The target was a putative zinc ribbon domain-containing protein from unclassified Bacteroidota.

Target sequence: MEKQICQSCGITLTEENKGLNADKSQNEEYCHYCFNYGEFTEPKMTLDLQIKKLSEMAISNFNLSEDEALTMAKKTLPKLKRWQH

Starting nanobody, numbered sequentially along the chain: QVQLVESGGGLVQAGGTLKLSCAASGSSVSNLGMAWYRQAPGKQRELVASINVRDITDYADSVKGRFTISKDNAENTLYLRMNSLKPEDTAVYYCKATSLRDGLMSEYWGQGTQVTVSS

In silico complex, binder last:
Amino acid sequence: MEKQICQSCGITLTEENKGLNADKSQNEEYCHYCFNYGEFTEPKMTLDLQIKKLSEMAISNFNLSEDEALTMAKKTLPKLKRWQH
Amino acid sequence: QVQLVESGGGLVQAGGTLKLSCAASGSSVSNLGMAWYRQAPGKQRELVASINVRDITDYADSVKGRFTISKDNAENTLYLRMNSLKPEDTAVYYCKATSLRDGLMSEYWGQGTQVTVSS
């Protein structure tokens, strides 16, 4: 079963959290925290910073160890469209 | 699919007490990171209190000592006990849950419940 996830930050996409394209239609690839009206909200964001942010969320919500959180984030985020190169 | 339904809001005089509830379904609250947010008219939604899967809590400075977040695993419900309420606590209060499954993080929000604190 395929899950839609934000191609920048890695959280799951819902009808409520999708970002908006320049024409105000819903973007199907990025959440509203990362993408608004056709533009990335933080255009200077880096993969390393995104890994740190996702790791911090995992630690705070789920009490994962730093190593567990980094392992999870490093497995998921580099594959996302924004970070592929 | 986690669903969240808030209740317990209302009108209360300054100095009063309210207890908000957030009934969860679709997952046990013991497996969720959970939080209360609030949004006053014309302001951004702000974090009020959080509780993680190990029951570690955190509070916004503006509510420390007055509000208490807790979970009830048997009722599958998150609570916010609000004491010494002030007019500036007036807002719509939202329940948020975060889940982690198969390396994927998901967020869920309730519809909100209005809290109005009169002088």

All structures and effects on binding were computed predictions rather than measurements.

## Candidate 1

The first candidate had aspartate in place of Gly103, a CDR3 residue that grazed the target's Met72 and Thr76. Under this mutation, predicted interaction with the target was favoured, and the candidate became the parent. Aspartate packed against Met72 and formed a salt bridge with the target's Lys75, probably supplying contacts that glycine could not.

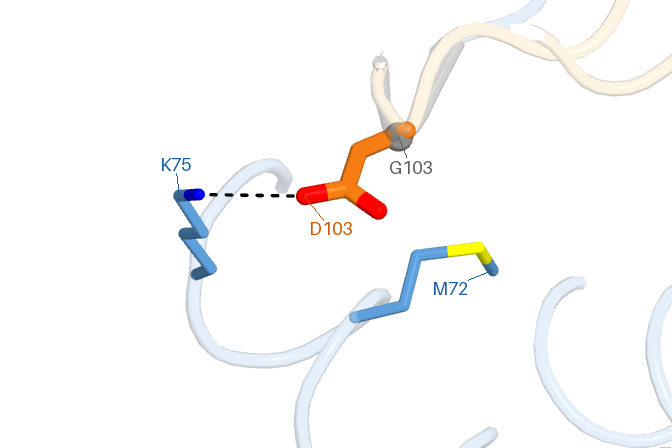
Aspartate in place of Gly103 near Met72 and Lys75, with the old side chain gray, the new one orange and target residues blue. Throughout, dashed lines are the polar contacts of just the one model drawn; the text follows the consensus of the predictions, so the two can differ.

## Candidate 2

Isoleucine was tried in place of Leu104, which in the parent rested on the target's Lys3. With it, the target was predicted to find a tighter partner, and the mutation was kept. Isoleucine lay against the target's Ile5, plausibly a better hydrophobic match. Nearby, the binder's Met105 gained a backbone hydrogen bond to the target's Thr12, while Ser106 stopped packing against that residue.

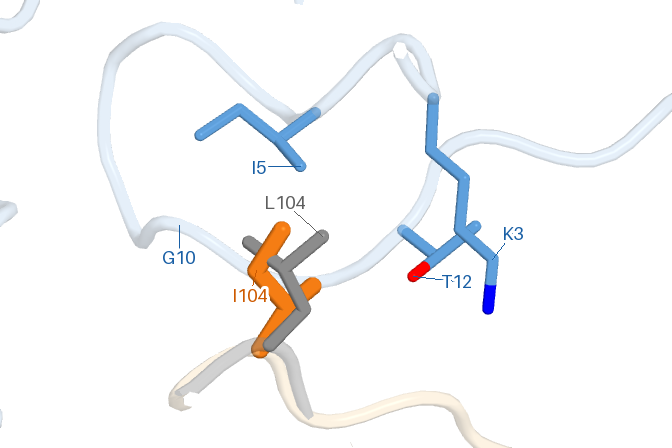
Isoleucine in place of Leu104, near the target's Lys3, Ile5 and Thr12.

## Candidate 3

Phenylalanine was placed at Met105, whose backbone bonded to the target's Thr12 and whose side chain met helical residues Leu54, Met57 and Ala58. For predicted binding, the mutation was neutral, and the parent stood. The ring kept these contacts and also reached the target's Phe62 and Met72, suggesting that either large nonpolar side chain served adequately.

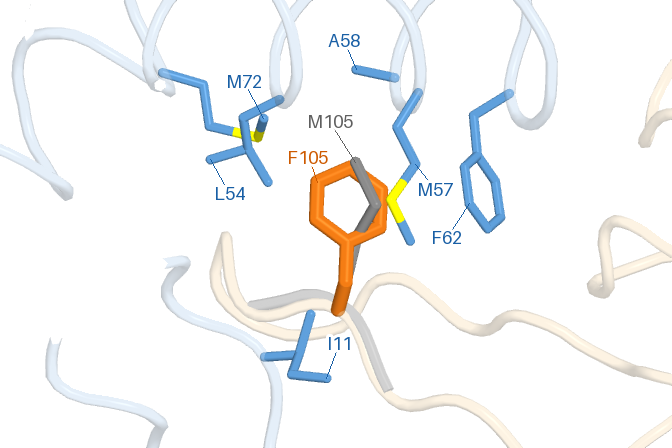
Phenylalanine in place of Met105, among the target's Leu54, Met57, Ala58, Phe62 and Met72.

## Candidate 4

This candidate carried serine in place of Ile104, which packed against the target's Ile5. It counted as a heavy loss for predicted binding. Serine made a hydrogen bond to the target's Thr12 but left Ile5, and the polar contact apparently could not replace the hydrophobic one.

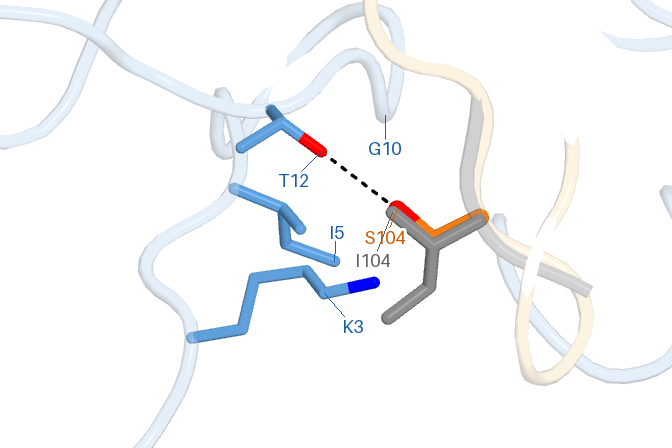
Serine in place of Ile104, near the target's Ile5 and Thr12.

## Candidate 5

In CDR2, leucine was introduced in place of Val53, which touched the target's Phe62 and shared a backbone hydrogen bond with Asn61. Modelled interaction was strongly disfavoured. Leucine contacted Phe62 and Asn63, but the backbone bond disappeared, as did packing between the binder's Thr98 and Asn61. The longer side chain may have displaced the loop, at a cost that new hydrogen bonds elsewhere did not repay.

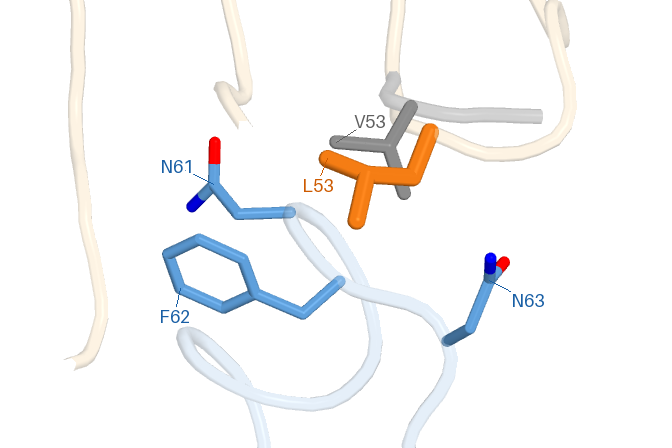
Leucine in place of Val53, beside the target's Asn61, Phe62 and Asn63.

## Candidate 6

In CDR1, isoleucine was tested in place of Asn31, which only brushed the target's Phe62. The result was predicted to be a much looser partner. The complex could not be modelled with confidence, and so slight an original contact did not explain the loss.

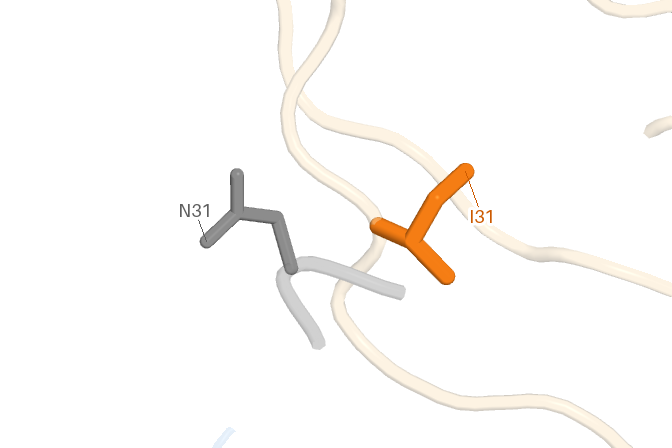
Isoleucine in place of Asn31, overlaid on the parent's pose, with no target residue near enough to draw.

## Candidate 7

This candidate combined histidine in place of Met34, valine in place of Ser99 and tyrosine in place of Met105. The first two positions grazed the target's Asn61 and Phe62 respectively, while Met105 lay on Leu54, Met57 and Ala58. For predicted binding, the set was highly detrimental. Tyrosine met the target's Ile11, Met57 and Phe62, His34 made no stable contact, and the binder's Thr98 and Ile104 left Asn61 and Ile5. Disturbed packing was a plausible cause, though no single mutation could be blamed.

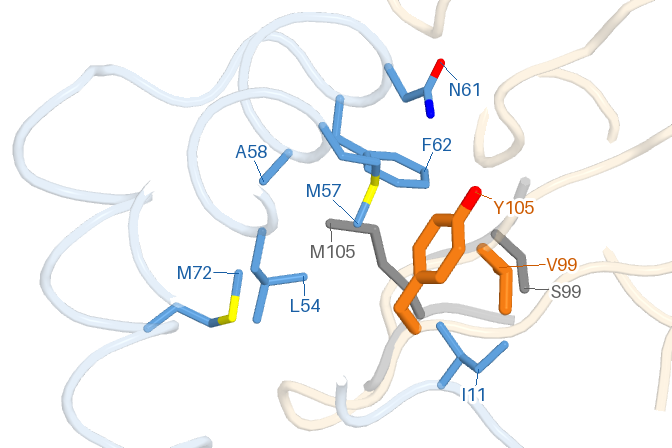
Tyrosine in place of Met105 and valine in place of Ser99, near the target's Ile11, Met57 and Phe62.

## Candidate 8

Leucine was introduced in place of both Arg54 and Ile56, with valine in place of Ile104. Arg54 had packed against the target's Asn63, Ile56 had skimmed it, and Ile104 had rested on Ile5. The combination ranked as a loss for predicted binding. The binder's Leu54 and Val104 retained their predecessors' partners, and only the faint contact at 56 lapsed, leaving the decline largely unexplained.

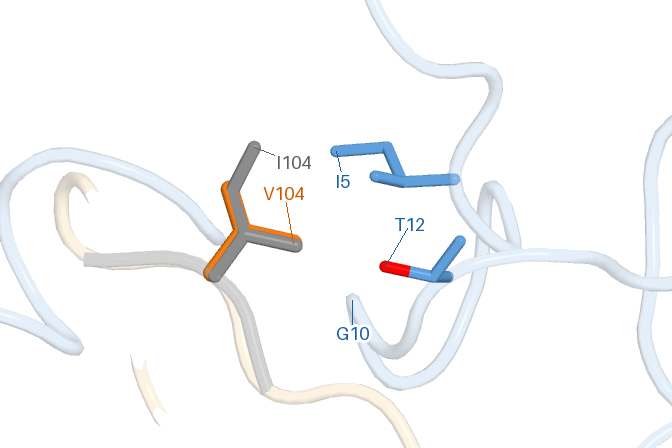
Valine in place of Ile104, near the target's Ile5, Gly10 and Thr12.

## Candidate 9

Lysine in place of Gly33 was paired with glutamate in place of both Asn52 and Asp103. Gly33 had lightly touched the target's Asn61 and Phe62, Asn52 had met Asn61 and bonded to the Ser60 backbone, and Asp103 had engaged Met72 and Lys75. Computed interaction was disfavoured. Lys33 packed on Asn61 and Phe62, and the salt bridge survived, but Glu52, having no side-chain donor, lost the Ser60 bond. This may have contributed, along with lost packing on the target's Ile5 and Leu54.

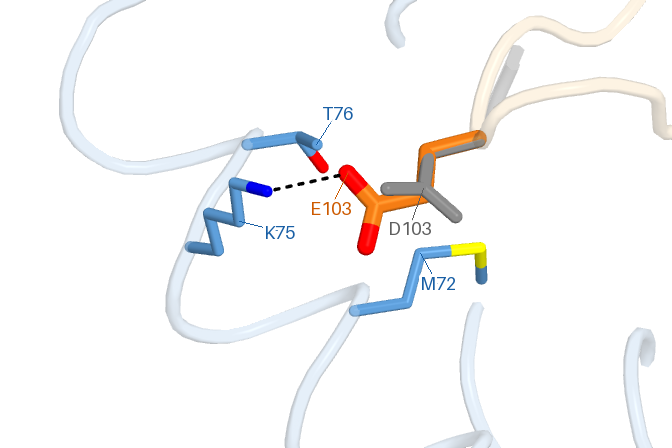
Glutamate in place of Asp103, near the target's Met72, Lys75 and Thr76.

## Candidate 10

The mutations here were asparagine in place of Gly33, alanine in place of Ile104 and aspartate in place of Glu107. The original residues respectively skimmed the target's Asn61 and Phe62, packed on Ile5, and bonded to Tyr33. The target was expected to find this a far looser partner. No reliable pose emerged. Shortening residue 104 may have mattered, as with serine, but its effect was not isolated.

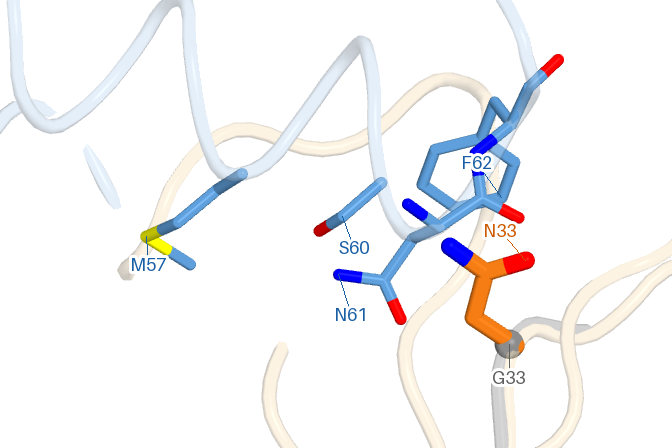
Asparagine in place of Gly33, overlaid on the parent's pose near the target's Ser60, Asn61 and Phe62.

## Candidate 11

Aspartate was tested alone in place of Met34, which had marginal contact with the target's Asn61. For modelled binding, it was severely detrimental. Aspartate found no steady partner, and the binder's Asn52 and Val53 lost their hydrogen bonds to the target's Ser60 and Asn61. Residue 34 usually points into a nanobody's core, so a charge there may have unsettled CDR2.

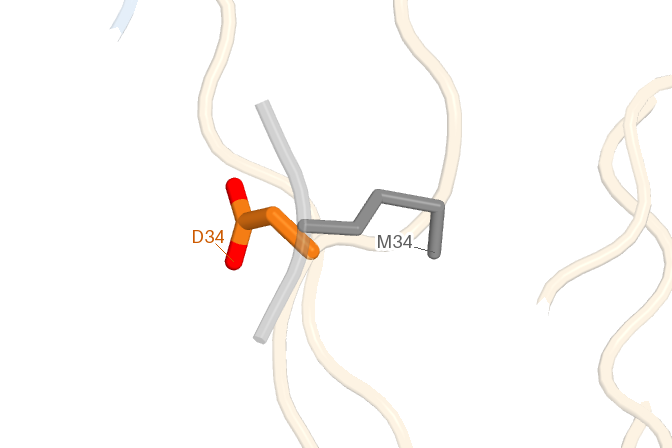
Aspartate in place of Met34, with no target residue near enough to draw.

## Candidate 12

This candidate had leucine in place of Thr98, phenylalanine in place of Met105 and methionine in place of Glu107. Thr98 had contacted the target's Asn61 and Phe62, Met105 the Leu54, Met57 and Ala58 patch, and Glu107 Tyr33. The trio was judged a win for predicted binding and became the parent. Leucine additionally reached Met57, phenylalanine added Phe62 and Met72, and methionine packed on Tyr33 without the former hydrogen bond. Broader hydrophobic contact probably helped. Since phenylalanine alone had been neutral, the gain presumably required at least one of the other mutations.

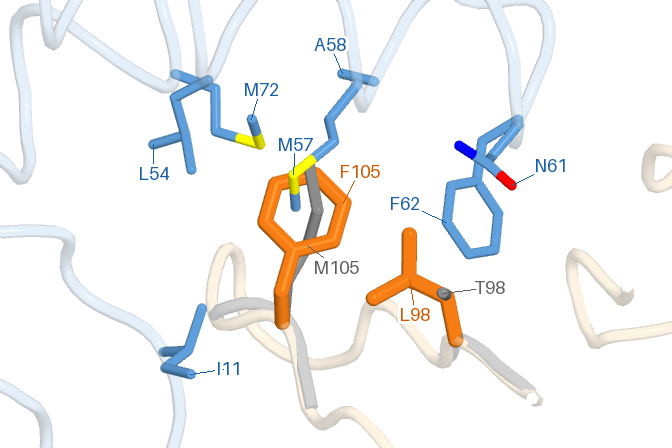
Phenylalanine in place of Met105 and leucine in place of Thr98, near the target's Met57, Asn61 and Phe62.

## Candidate 13

Glutamine in place of Asn31 accompanied serine in place of Asp103 and histidine in place of Phe105. Asn31 grazed the target's Phe62, Asp103 now touched Met72 without its salt bridge, and Phe105 spanned the helical patch. Under these mutations, predicted interaction was disfavoured. The first two positions kept their contacts, but histidine abandoned the target's Ala58, Phe62 and Met72 for Gly10 and Ile11. Its more polar ring may have suited the patch poorly.

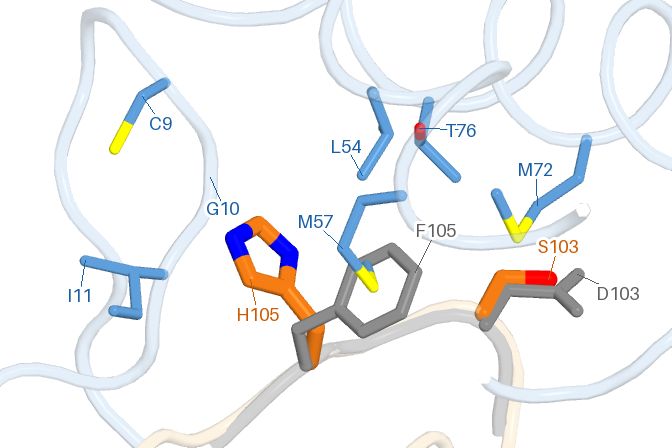
Histidine in place of Phe105 and serine in place of Asp103, near the target's Ile11, Met57 and Met72.

## Candidate 14

Alanine was tried in place of Gly33, which lay at the fringe of the target's Asn61 and Phe62. The binder was predicted to remain an essentially unchanged partner, and the parent was retained. The methyl group packed against both residues, apparently fitting without adding much.

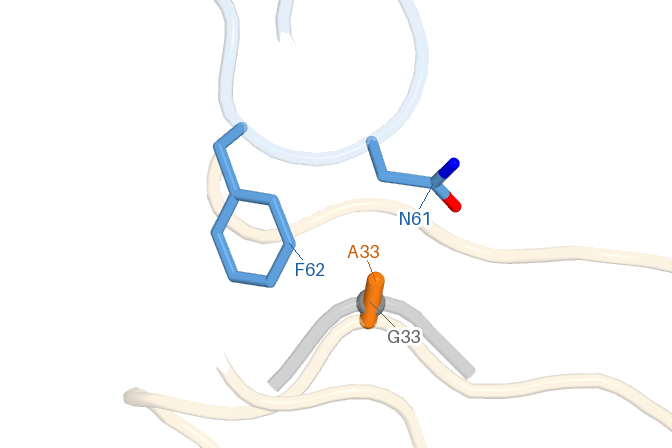
Alanine in place of Gly33, beside the target's Asn61 and Phe62.

## Candidate 15

Arginine was introduced in place of Asn31, still only brushing the target's Phe62. For computed binding, it was neutral and was not carried forward. Contact remained faint. Set against the isoleucine result, this suggested that the position accepted a long polar side chain more readily than a branched nonpolar one.

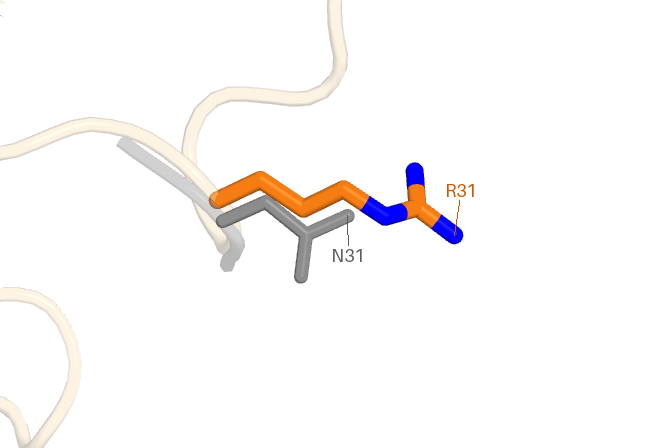
Arginine in place of Asn31, with no target residue near enough to draw.

## Candidate 16

This candidate had aspartate in place of Leu98, glutamate in place of Arg101 and glycine in place of Asp103. Leu98 had covered the target's Met57, Asn61 and Phe62, Arg101 had skimmed Lys3, and Asp103 had rested on Met72. Together they amounted to a major loss in predicted binding. Asp98 bonded to Asn61 but left Met57, Glu101 stayed peripheral, and Gly103 only grazed Met72 and Thr76. Both a charge beside nonpolar residues and reversal of the earlier gain at 103 could have contributed.

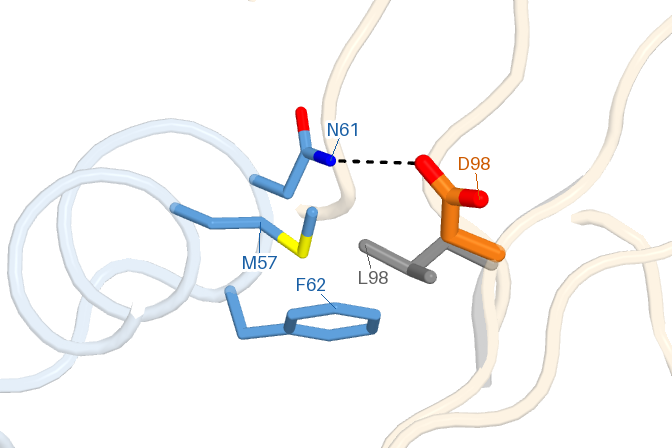
Aspartate in place of Leu98, beside the target's Met57, Asn61 and Phe62.

## Candidate 17

Lysine in place of Ser99 was combined with asparagine in place of Asp103 and tyrosine in place of Phe105. These positions had respectively brushed the target's Phe62, packed on Met72 and covered the helical patch. Modelled interaction was strongly disfavoured. The first two contacts persisted, but tyrosine bonded to the target's Cys9 backbone and met Gly10 and Ile11, leaving Ala58, Phe62 and Met72. Its hydroxyl may have steered the ring away, although tyrosine was never tested alone.

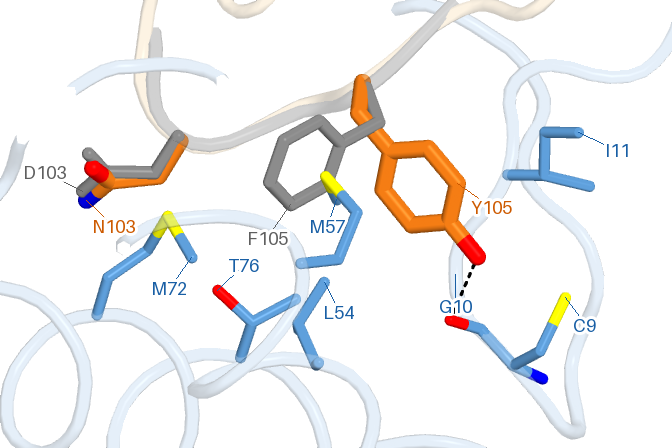
Tyrosine in place of Phe105 and asparagine in place of Asp103, near the target's Cys9, Ile11 and Met72.

## Candidate 18

Serine was tested in place of Phe105, which bonded through its backbone to the target's Thr12 and packed on Leu54, Met57, Ala58, Phe62 and Met72. The target was predicted to find a much looser partner. The backbone bonds remained while all that packing vanished, implying that they could not compensate for losing the large nonpolar side chain.

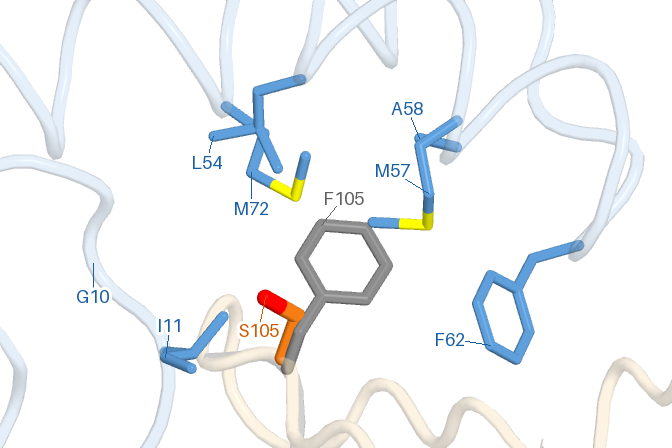
Serine in place of Phe105, facing the target's Leu54, Met57, Ala58, Phe62 and Met72.

## The resulting design

Candidate 12 was the best overall, carrying Leu98, Asp103, Ile104, Phe105 and Met107. Its predicted binding was far better than that of the starting nanobody, and its interface was modelled with confidence.

Final sequence: QVQLVESGGGLVQAGGTLKLSCAASGSSVSNLGMAWYRQAPGKQRELVASINVRDITDYADSVKGRFTISKDNAENTLYLRMNSLKPEDTAVYYCKALSLRDDIFSMYWGQGTQVTVSS

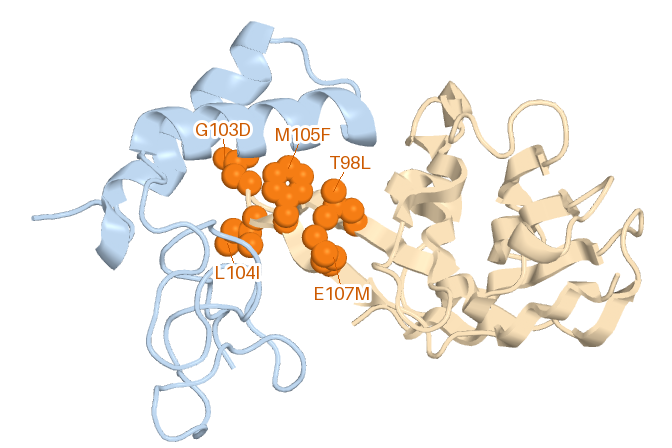
The final complex, with the target pale blue, the binder pale orange and the mutated side chains as orange spheres.

The predictions favoured a largely hydrophobic CDR3 anchored by backbone bonds to the target's Thr12. Binder position 105 needed phenylalanine or methionine against the target's helical patch, and 104 did best with isoleucine against Ile5. Aspartate was preferred to glycine at 103, beside the target's Met72, although its salt bridge did not persist. Leu98 against the target's Met57, Asn61 and Phe62, and Met107 against Tyr33, were supported only as part of a combination. In CDR2, the models favoured keeping Asn52 and Val53, with their hydrogen bonds to the target's Ser60 and Asn61.

They argued against serine at binder positions 104 and 105, leucine at 53, isoleucine at 31 and aspartate at 34. Polar rings at 105 and a charge at 98 were also suspect, though tested only alongside other mutations. New hydrogen bonds did not rescue predicted binding when hydrophobic packing was surrendered.